# Antibody Fv replacements against a Tylenchoidea dynein light chain

The target is dynein light chain from Tylenchoidea, with the sequence: MPNIDTRDDRKINEAEIFYFSTKMEADLGQICNLACKALQLNKTEWEIAKYLKMTLEEKIPPKWDVIVGKAFGAFITVDARNFMHFKIGRTYFVLHKL

The starting Fv, numbered sequentially along its heavy chain (HC) and light chain (LC), is: VH: EVQLVESGGGLIQPGGSLRLSCSASEFTLSDYFMTWVRQAPGKGLEWVSIINVGGNTSYADSVKGRFSISRDDSRNTLYLQMNSLRAEDTAVYYCARAQLGDDDDSISLFIDIWGQGTMVTVSS VL: QSALTQPPSASGSPGQSVTISCTGTRSDTRKSSYVSWYQQHPGKAPKLIISENSKRPSGVPARFSGSKSGNRASLTVSGLQTEDEADYYCSSYDFLEMLVVFGTGTKVTVL

Co-folded model of the target and the binder:
Amino acid sequence: MPNIDTRDDRKINEAEIFYFSTKMEADLGQICNLACKALQLNKTEWEIAKYLKMTLEEKIPPKWDVIVGKAFGAFITVDARNFMHFKIGRTYFVLHKL
Amino acid sequence: EVQLVESGGGLIQPGGSLRLSCSASEFTLSDYFMTWVRQAPGKGLEWVSIINVGGNTSYADSVKGRFSISRDDSRNTLYLQMNSLRAEDTAVYYCARAQLGDDDDSISLFIDIWGQGTMVTVSS
Amino acid sequence: QSALTQPPSASGSPGQSVTISCTGTRSDTRKSSYVSWYQQHPGKAPKLIISENSKRPSGVPARFSGSKSGNRASLTVSGLQTEDEADYYCSSYDFLEMLVVFGTGTKVTVL
């Protein structure tokens, strides 16, 4: 993780950030807020991912891939300059801006 | 009409248990945040508990461990199970519907529909 | 849990303006400290008057307005009418803890 202490959940909307691209630093708070909103408004992981993808594409265009779950593995080809991996509570998020 | 109707209030002795019910009309209860708010006689509003759309729950410290919020989607009904009741739990209990604000990057909450309230009196 | 602080009372004559403050929220650059306002007449359930600091729901008279600056939110009732005599509560939501907080309440009297 960059210079952020992710064990202090209150620094970034209870998010524990495992990785974020330096290019995304200015958007970090907004992304975490939108993820928290997605968790509170939606019943299923698919709905959470869909909500977050749609709101990110509106607010921080152009396109995003969003993976959400309590337990998953991912082996994906992404541009590390547009990638973020974090959790809120027991829910993990993998985001990639295209 | 969109409305909420509480029931199950009454007189109970300290240490007793009571379950409040709240029936929702003309909206799907599970698509909204639902909350219980109480008001002791002559006092202000005190938040009690909330359940979000995802089913996560939260409680005021004064009731944590004693009260449990739940919903039954098939009956479109919200519940508040109240255990180990104390005199200071005496209040009108409101069932209420809440939503998050429209701003895409804000997390604010407002309560747009309130029930009429049901009175709970905890007395020896 | 903290409460939002409001003055216990406020008063005005018909046609005047009354402003109620609500304080105790931290100043927050992430907009997480939005405030809503509720009106309660005696013996009645509360009613939403203002959401998201300043939004007025359909059916709420235009004389009700809200604003927020820093950790201070305000509800203003302009052109005060006798039916505006009621208790008023502010509320905020702590999304990190999923906690709802109400203000201490303000009784508005129309003289």

Every structure and every verdict on binding here comes from computation rather than measurement.

## 1. HC V53N

The replacement HC V53N, in CDR-H2, gives a poorer predicted binder than the starting design, which serves as the first template. HC Val53 makes a backbone-to-backbone hydrogen bond with target Gln40 and rests against Leu41, Asn42 and Lys43, where a helix runs into a loop. The variant cannot be placed reliably, so its contacts are unknown, but a polar amide may suit this spot less than a compact nonpolar group. The template is unchanged.

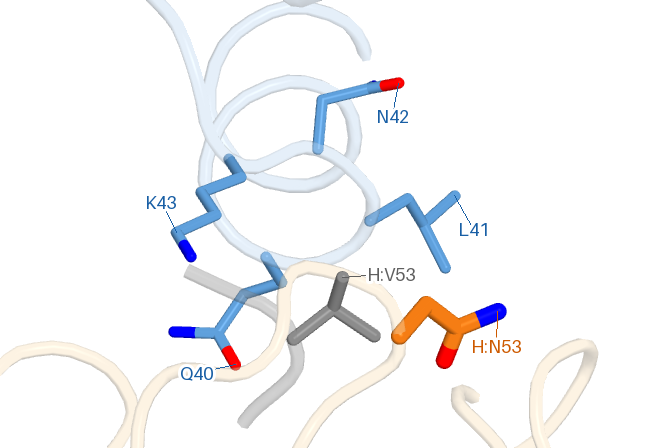
HC V53N beside target Gln40, Leu41, Asn42 and Lys43, with the old side chain in gray, the new one in orange and target residues in blue. These views use one predicted model apiece and draw its polar contacts as dashes; the text follows the consensus of the predictions, so the two can differ.

## 2. HC D31Y

With HC D31Y in CDR-H1, the Fv is predicted to bind worse. HC Asp31 forms a salt bridge with target Lys43, which neutral tyrosine cannot reproduce. Losing that charge pair is a plausible cause, although the modelled complex is too uncertain to confirm it. HC Asp31 stays.

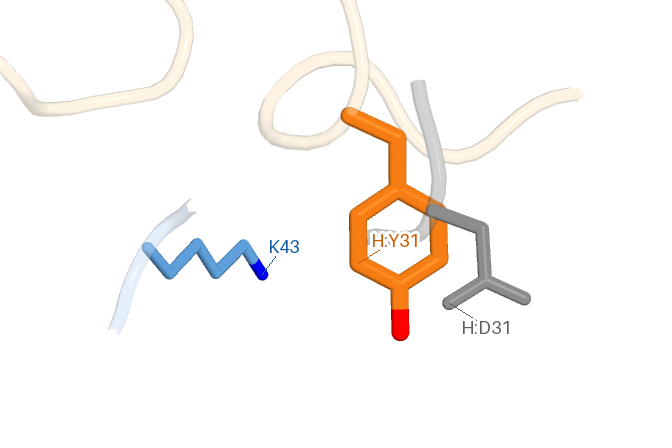
HC D31Y and target Lys43.

## 3. HC N52T and LC L96H

Together, HC N52T in CDR-H2 and LC L96H in CDR-L3 yield a better predicted binder. HC Asn52 only grazes target Gln40, whereas threonine packs against it, and nearby HC Gly54 gains a backbone-to-backbone hydrogen bond to the same glutamine. LC His96 likewise turns the leucine's faint contact with target Glu14 into packing.

Branched threonine may fit more closely, and histidine may suit a polar loop better than leucine, but their contributions cannot be separated. Both enter the template.

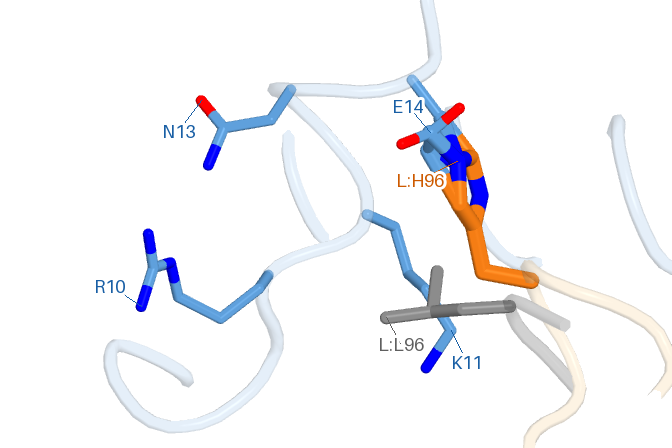
LC L96H with target Arg10, Lys11, Asn13 and Glu14.

## 4. HC L100V

HC L100V, in CDR-H3, makes the Fv a far better predicted binder. HC Leu100 lies against target Lys37 and Leu41, while the shorter valine only brushes Leu41. The gains appear elsewhere: HC Asp102 forms a salt bridge with target Lys37 and packs on Leu41, and HC Val53 picks up contact with target Asn42.

Removing bulk may let the loop settle more favorably on the helix, even though the replaced residue itself touches less. This design becomes the template.

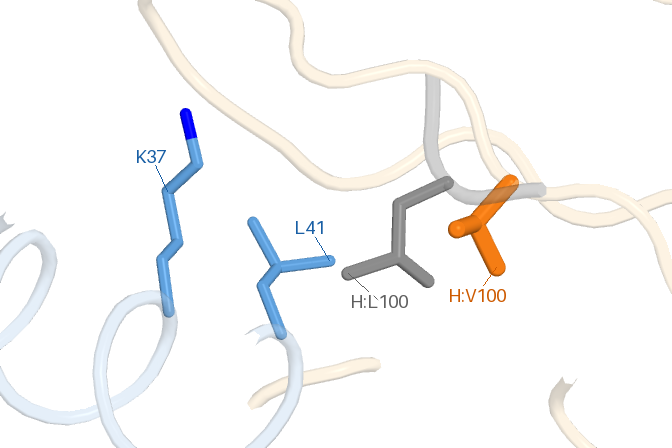
HC L100V with target Lys37 and Leu41.

## 5. HC Q99E

The CDR-H3 replacement HC Q99E is predicted to be tolerated, with no clear gain. Neither glutamine nor glutamate keeps a consistent contact with the target, so the added charge apparently finds no partner. The template retains HC Gln99.

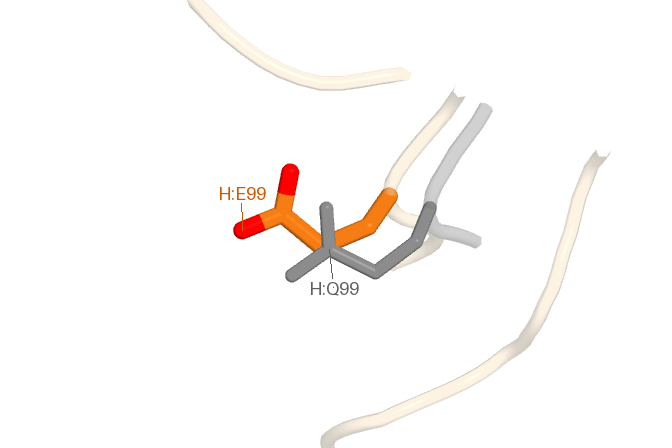
HC Q99E, with no target residue near enough to draw.

## 6. HC T52F and HC D102I

Combining HC T52F in CDR-H2 with HC D102I in CDR-H3 is predicted to be severely damaging. HC Phe52 still packs on target Gln40. HC Ile102 keeps the contact with target Leu41 but gives up the aspartate's salt bridge to Lys37, along with its hydrogen bond and packing with Tyr51.

Also lost are the hydrogen bonds from HC Ser30 to target Lys43 and from HC Val53 to target Gln40, and the packing of HC Phe33 on target Leu41. New contacts from HC Asn56 to target Leu39 and Thr91, and from HC Asp104 to target Lys37, do not compensate. The bulky ring, the missing carboxylate or both may shift the interface. Neither replacement is kept.

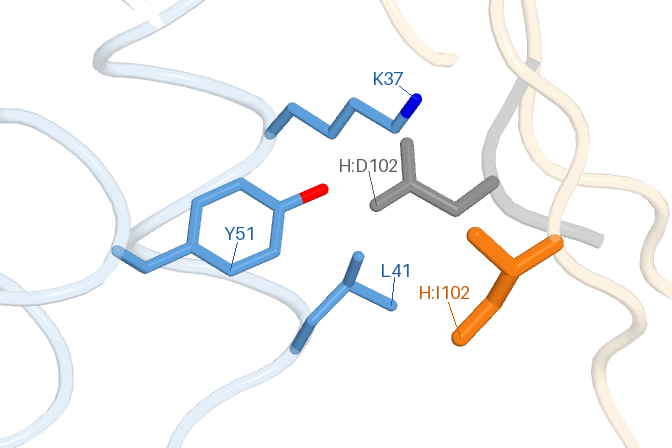
HC D102I with target Lys37, Leu41 and Tyr51.

## 7. HC N56S

A poorer predicted binder results from HC N56S in CDR-H2. HC Asn56 lightly touches target Leu39 and Gln40, and serine makes no lasting contact. The shorter side chain may fall out of reach, although so faint a contact is a weak explanation. The template stands.

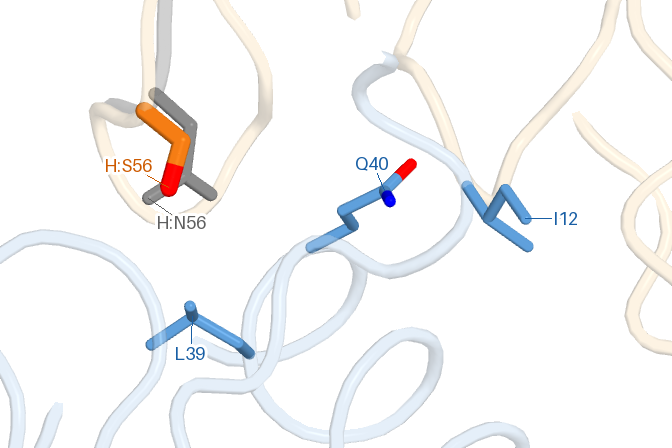
HC N56S with target Ile12, Leu39 and Gln40.

## 8. HC F33Q

HC F33Q, in CDR-H1, is predicted to be damaging. The ring of HC Phe33 covers target Gln40 and Leu41, whereas glutamine only skims Gln40. CDR-H3 also changes its contacts: HC Asp102 loses those with target Lys37, Leu41 and Tyr51, while HC Val100, Asp104 and Asp105 gain contacts with target Leu41, Lys37 and Gln30, respectively. A flexible polar chain probably cannot replace the ring's broad nonpolar face, and HC Phe33 is retained.

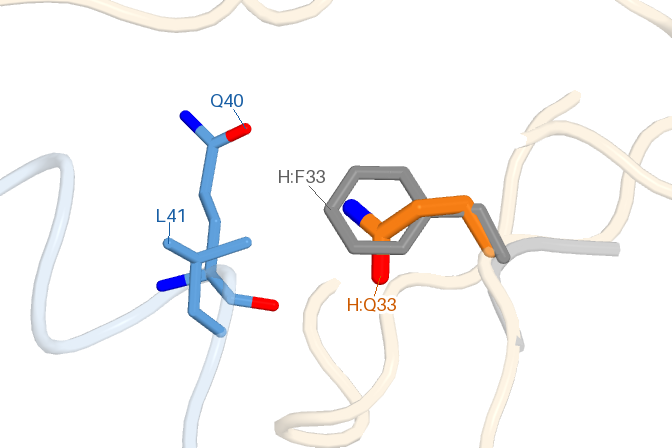
HC F33Q with target Gln40 and Leu41.

## 9. HC N56I

The Fv carrying HC N56I in CDR-H2 is predicted to bind about as well as the template. Isoleucine keeps the asparagine's light touch on target Leu39 but not on Gln40. The backbone hydrogen bonds from HC Val53 and Gly54 to target Gln40 disappear, as does the packing of HC Phe33 on target Leu41, and the contacts do not explain why this costs so little. Taken with step 7, the result suggests that size matters more than polarity here. HC Asn56 remains.

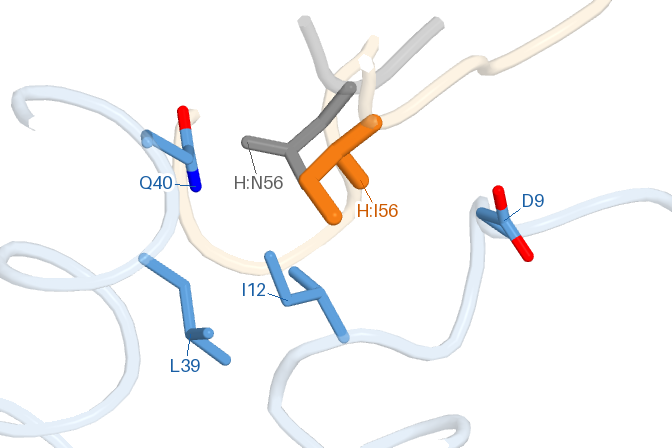
HC N56I with target Asp9, Ile12, Leu39 and Gln40.

## 10. LC E97R

LC E97R, in CDR-L3, is predicted to be advantageous. LC Glu97 packs on and hydrogen-bonds to target Asn13, but its negative charge sits close to that of target Glu14. Arginine instead lies against Glu14 and forms a salt bridge with it, so turning repulsion into attraction is the likely benefit.

The HC contacts shift too. HC Val100 packs on target Leu41, the HC Asp104 backbone bonds to target Lys37, and HC Asp105 pairs with target Lys59. The HC Asp102 and Val53 contacts gained in step 4 are lost, which suggests that they are not essential. LC Arg97 joins the template.

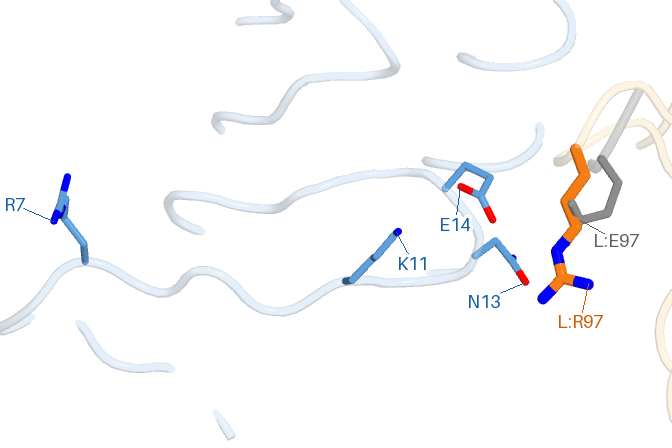
LC E97R with target Arg7, Lys11, Asn13 and Glu14.

## 11. HC D105N

Predicted binding is essentially unchanged by HC D105N in CDR-H3. HC Asp105 packs on target Lys59 and forms a salt bridge with it. Asparagine instead hydrogen-bonds to target Gln30, and LC His96 gains packing on target Glu14. The new contacts may offset the lost charge pair. The replacement is not adopted.

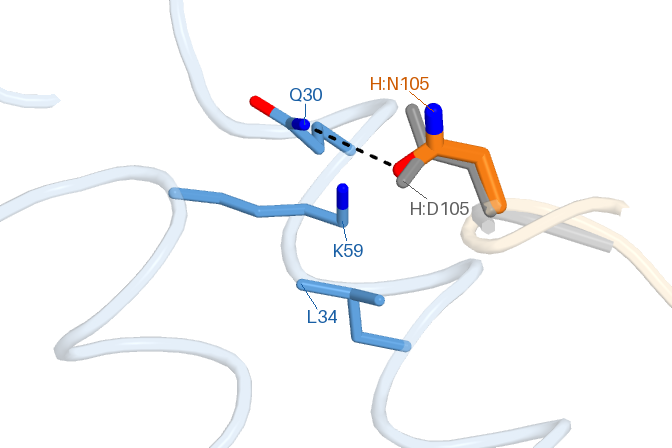
HC D105N with target Gln30, Leu34 and Lys59.

## 12. HC S30L and HC F33V

With HC S30L and HC F33V, both in CDR-H1, the design is predicted to bind worse. Leucine cannot make the serine's hydrogen bond to target Lys43 and scarcely meets that residue. Valine loses the ring's packing on target Gln40 and Leu41 altogether.

HC Thr52 and Val53 also lose contacts with that pair of target residues, although the contacts gained in step 4 return. The result agrees with step 8 on the value of the ring, but either replacement could be responsible. Both are dropped.

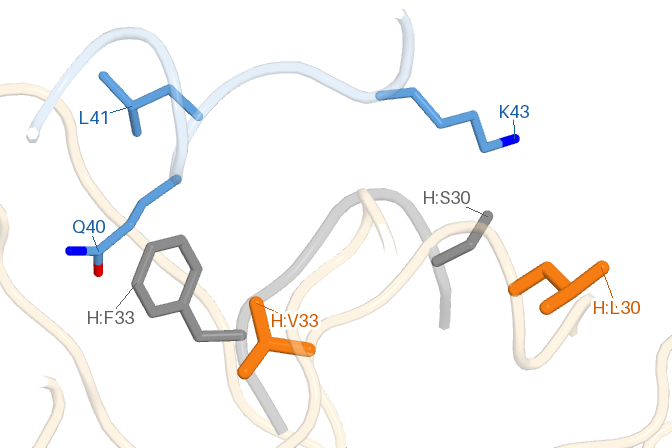
HC F33V and HC S30L with target Gln40, Leu41 and Lys43.

## 13. LC R30Y

LC R30Y, in CDR-L1, is predicted to be neutral. Neither arginine nor tyrosine engages the target consistently, which probably explains why exchanging a charge for a ring matters so little. The template keeps LC Arg30.

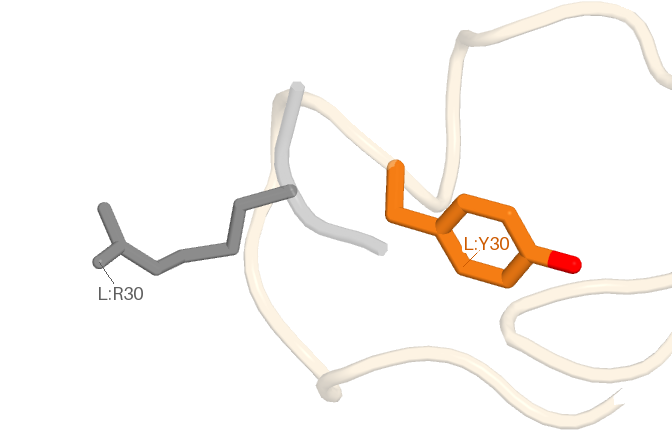
LC R30Y, with the old binder laid onto the new pose and no target residue near enough to draw.

## 14. HC V53N and HC S106Q

Pairing HC V53N in CDR-H2 with HC S106Q in CDR-H3 produces a poorer predicted binder. HC Asn53 preserves the backbone hydrogen bond to target Gln40 and the packing on Leu41, but lacks the valine's contact with Lys43. HC residue 106 bonds to target Lys37 through its backbone with either side chain. Step 1 makes HC Asn53 the likelier cause, though HC Gln106 is not tested alone. Neither is carried forward.

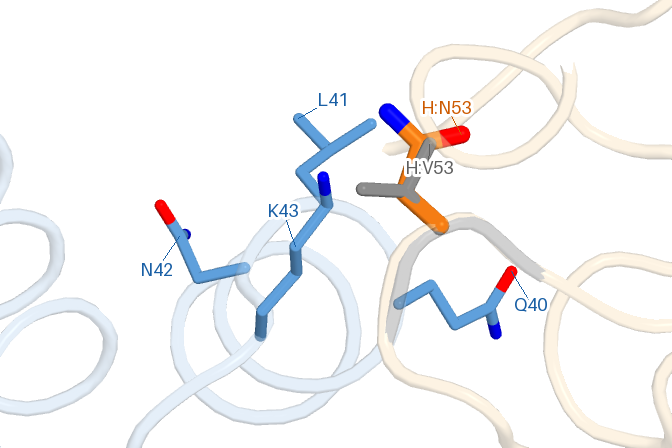
HC V53N with target Gln40, Leu41, Asn42 and Lys43.

## 15. HC D105Y

HC D105Y, in CDR-H3, gives neither a better nor a poorer predicted binder. Tyrosine forfeits the salt bridge with target Lys59 but spreads across Gln30, Leu34 and Lys59. As in step 11, other contacts appear able to stand in for the charge pair. The template is left as it is.

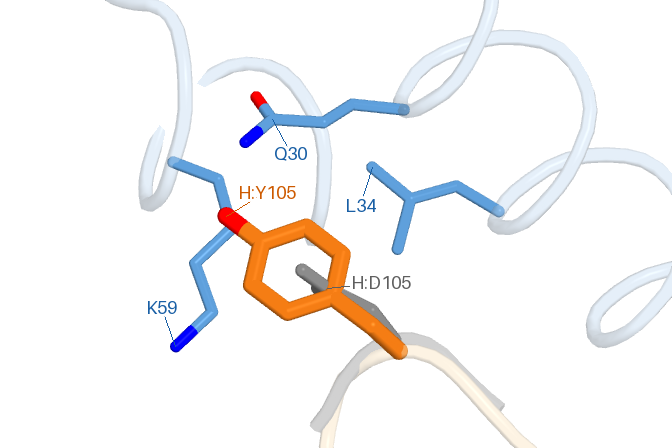
HC D105Y with target Gln30, Leu34 and Lys59.

## 16. HC D104P

The replacement HC D104P, in CDR-H3, is predicted to be tolerated without benefit. HC Asp104 makes a backbone hydrogen bond to target Lys37 and a salt bridge with Lys59, whereas proline only packs on Lys59. HC Val100 loses its packing on target Leu41, and LC His96 gains packing on target Glu14. A stiffer loop might offset the losses, but the contacts alone do not account for the result. HC Asp104 stays.

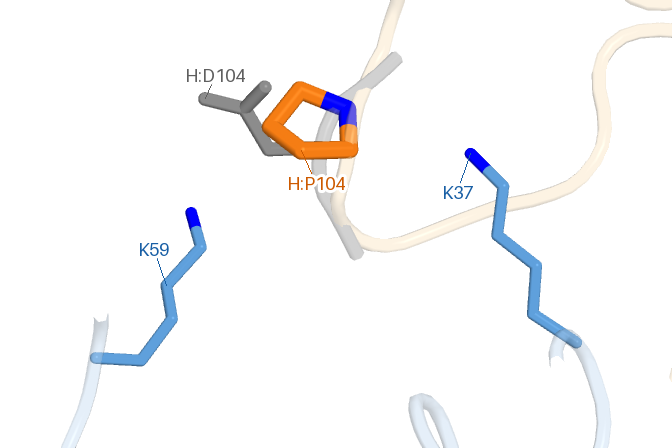
HC D104P with target Lys37 and Lys59.

## The final design and what the target favors

The best design is the template from step 10, carrying HC N52T, HC L100V, LC L96H and LC E97R. It is a far better predicted binder than the starting Fv, and its interface is modelled with confidence.

Final sequence: VH: EVQLVESGGGLIQPGGSLRLSCSASEFTLSDYFMTWVRQAPGKGLEWVSIITVGGNTSYADSVKGRFSISRDDSRNTLYLQMNSLRAEDTAVYYCARAQVGDDDDSISLFIDIWGQGTMVTVSS VL: QSALTQPPSASGSPGQSVTISCTGTRSDTRKSSYVSWYQQHPGKAPKLIISENSKRPSGVPARFSGSKSGNRASLTVSGLQTEDEADYYCSSYDFHRMLVVFGTGTKVTVL

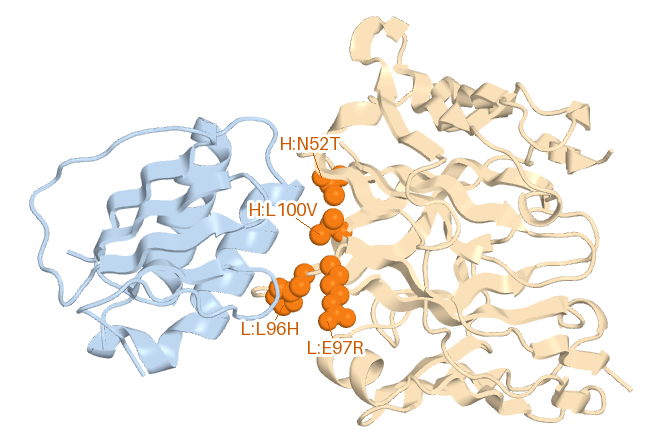
The whole final complex, with the target in pale blue, the binder in pale orange and side chains that differ from the start as orange spheres.

The modelled interface centers on target Lys37, Gln40 and Leu41. On this helix, the predictions favor an aromatic ring at HC 33 and compact branched residues at HC 53 and HC 100, with valine well ahead of leucine at the latter. HC Thr52 is favored as part of a pair with LC His96, which hydrogen-bonds to target Asn13 and Asn33. HC Ile107 and LC Tyr93, Phe95 and Met98 also contact target Gln40 but are untested, and three CDR-H3 backbone hydrogen bonds hold target Lys37.

In the flanking loops, the predictions favor complementary charge: HC Asp31, supported by HC Ser30, opposite target Lys43, and LC Arg97 opposite target Glu14. Target Lys59 appears less demanding, since either HC Asp104 or Asp105 can be replaced singly. HC 99 and LC 30, which lack stable contacts, are indifferent to the replacements tried.

The predictions disfavor an acid beside target Glu14, loss of the HC Asp31 charge or the HC Phe33 ring, asparagine at HC 53, serine at HC 56 and, most strongly, HC Phe52 combined with HC Ile102.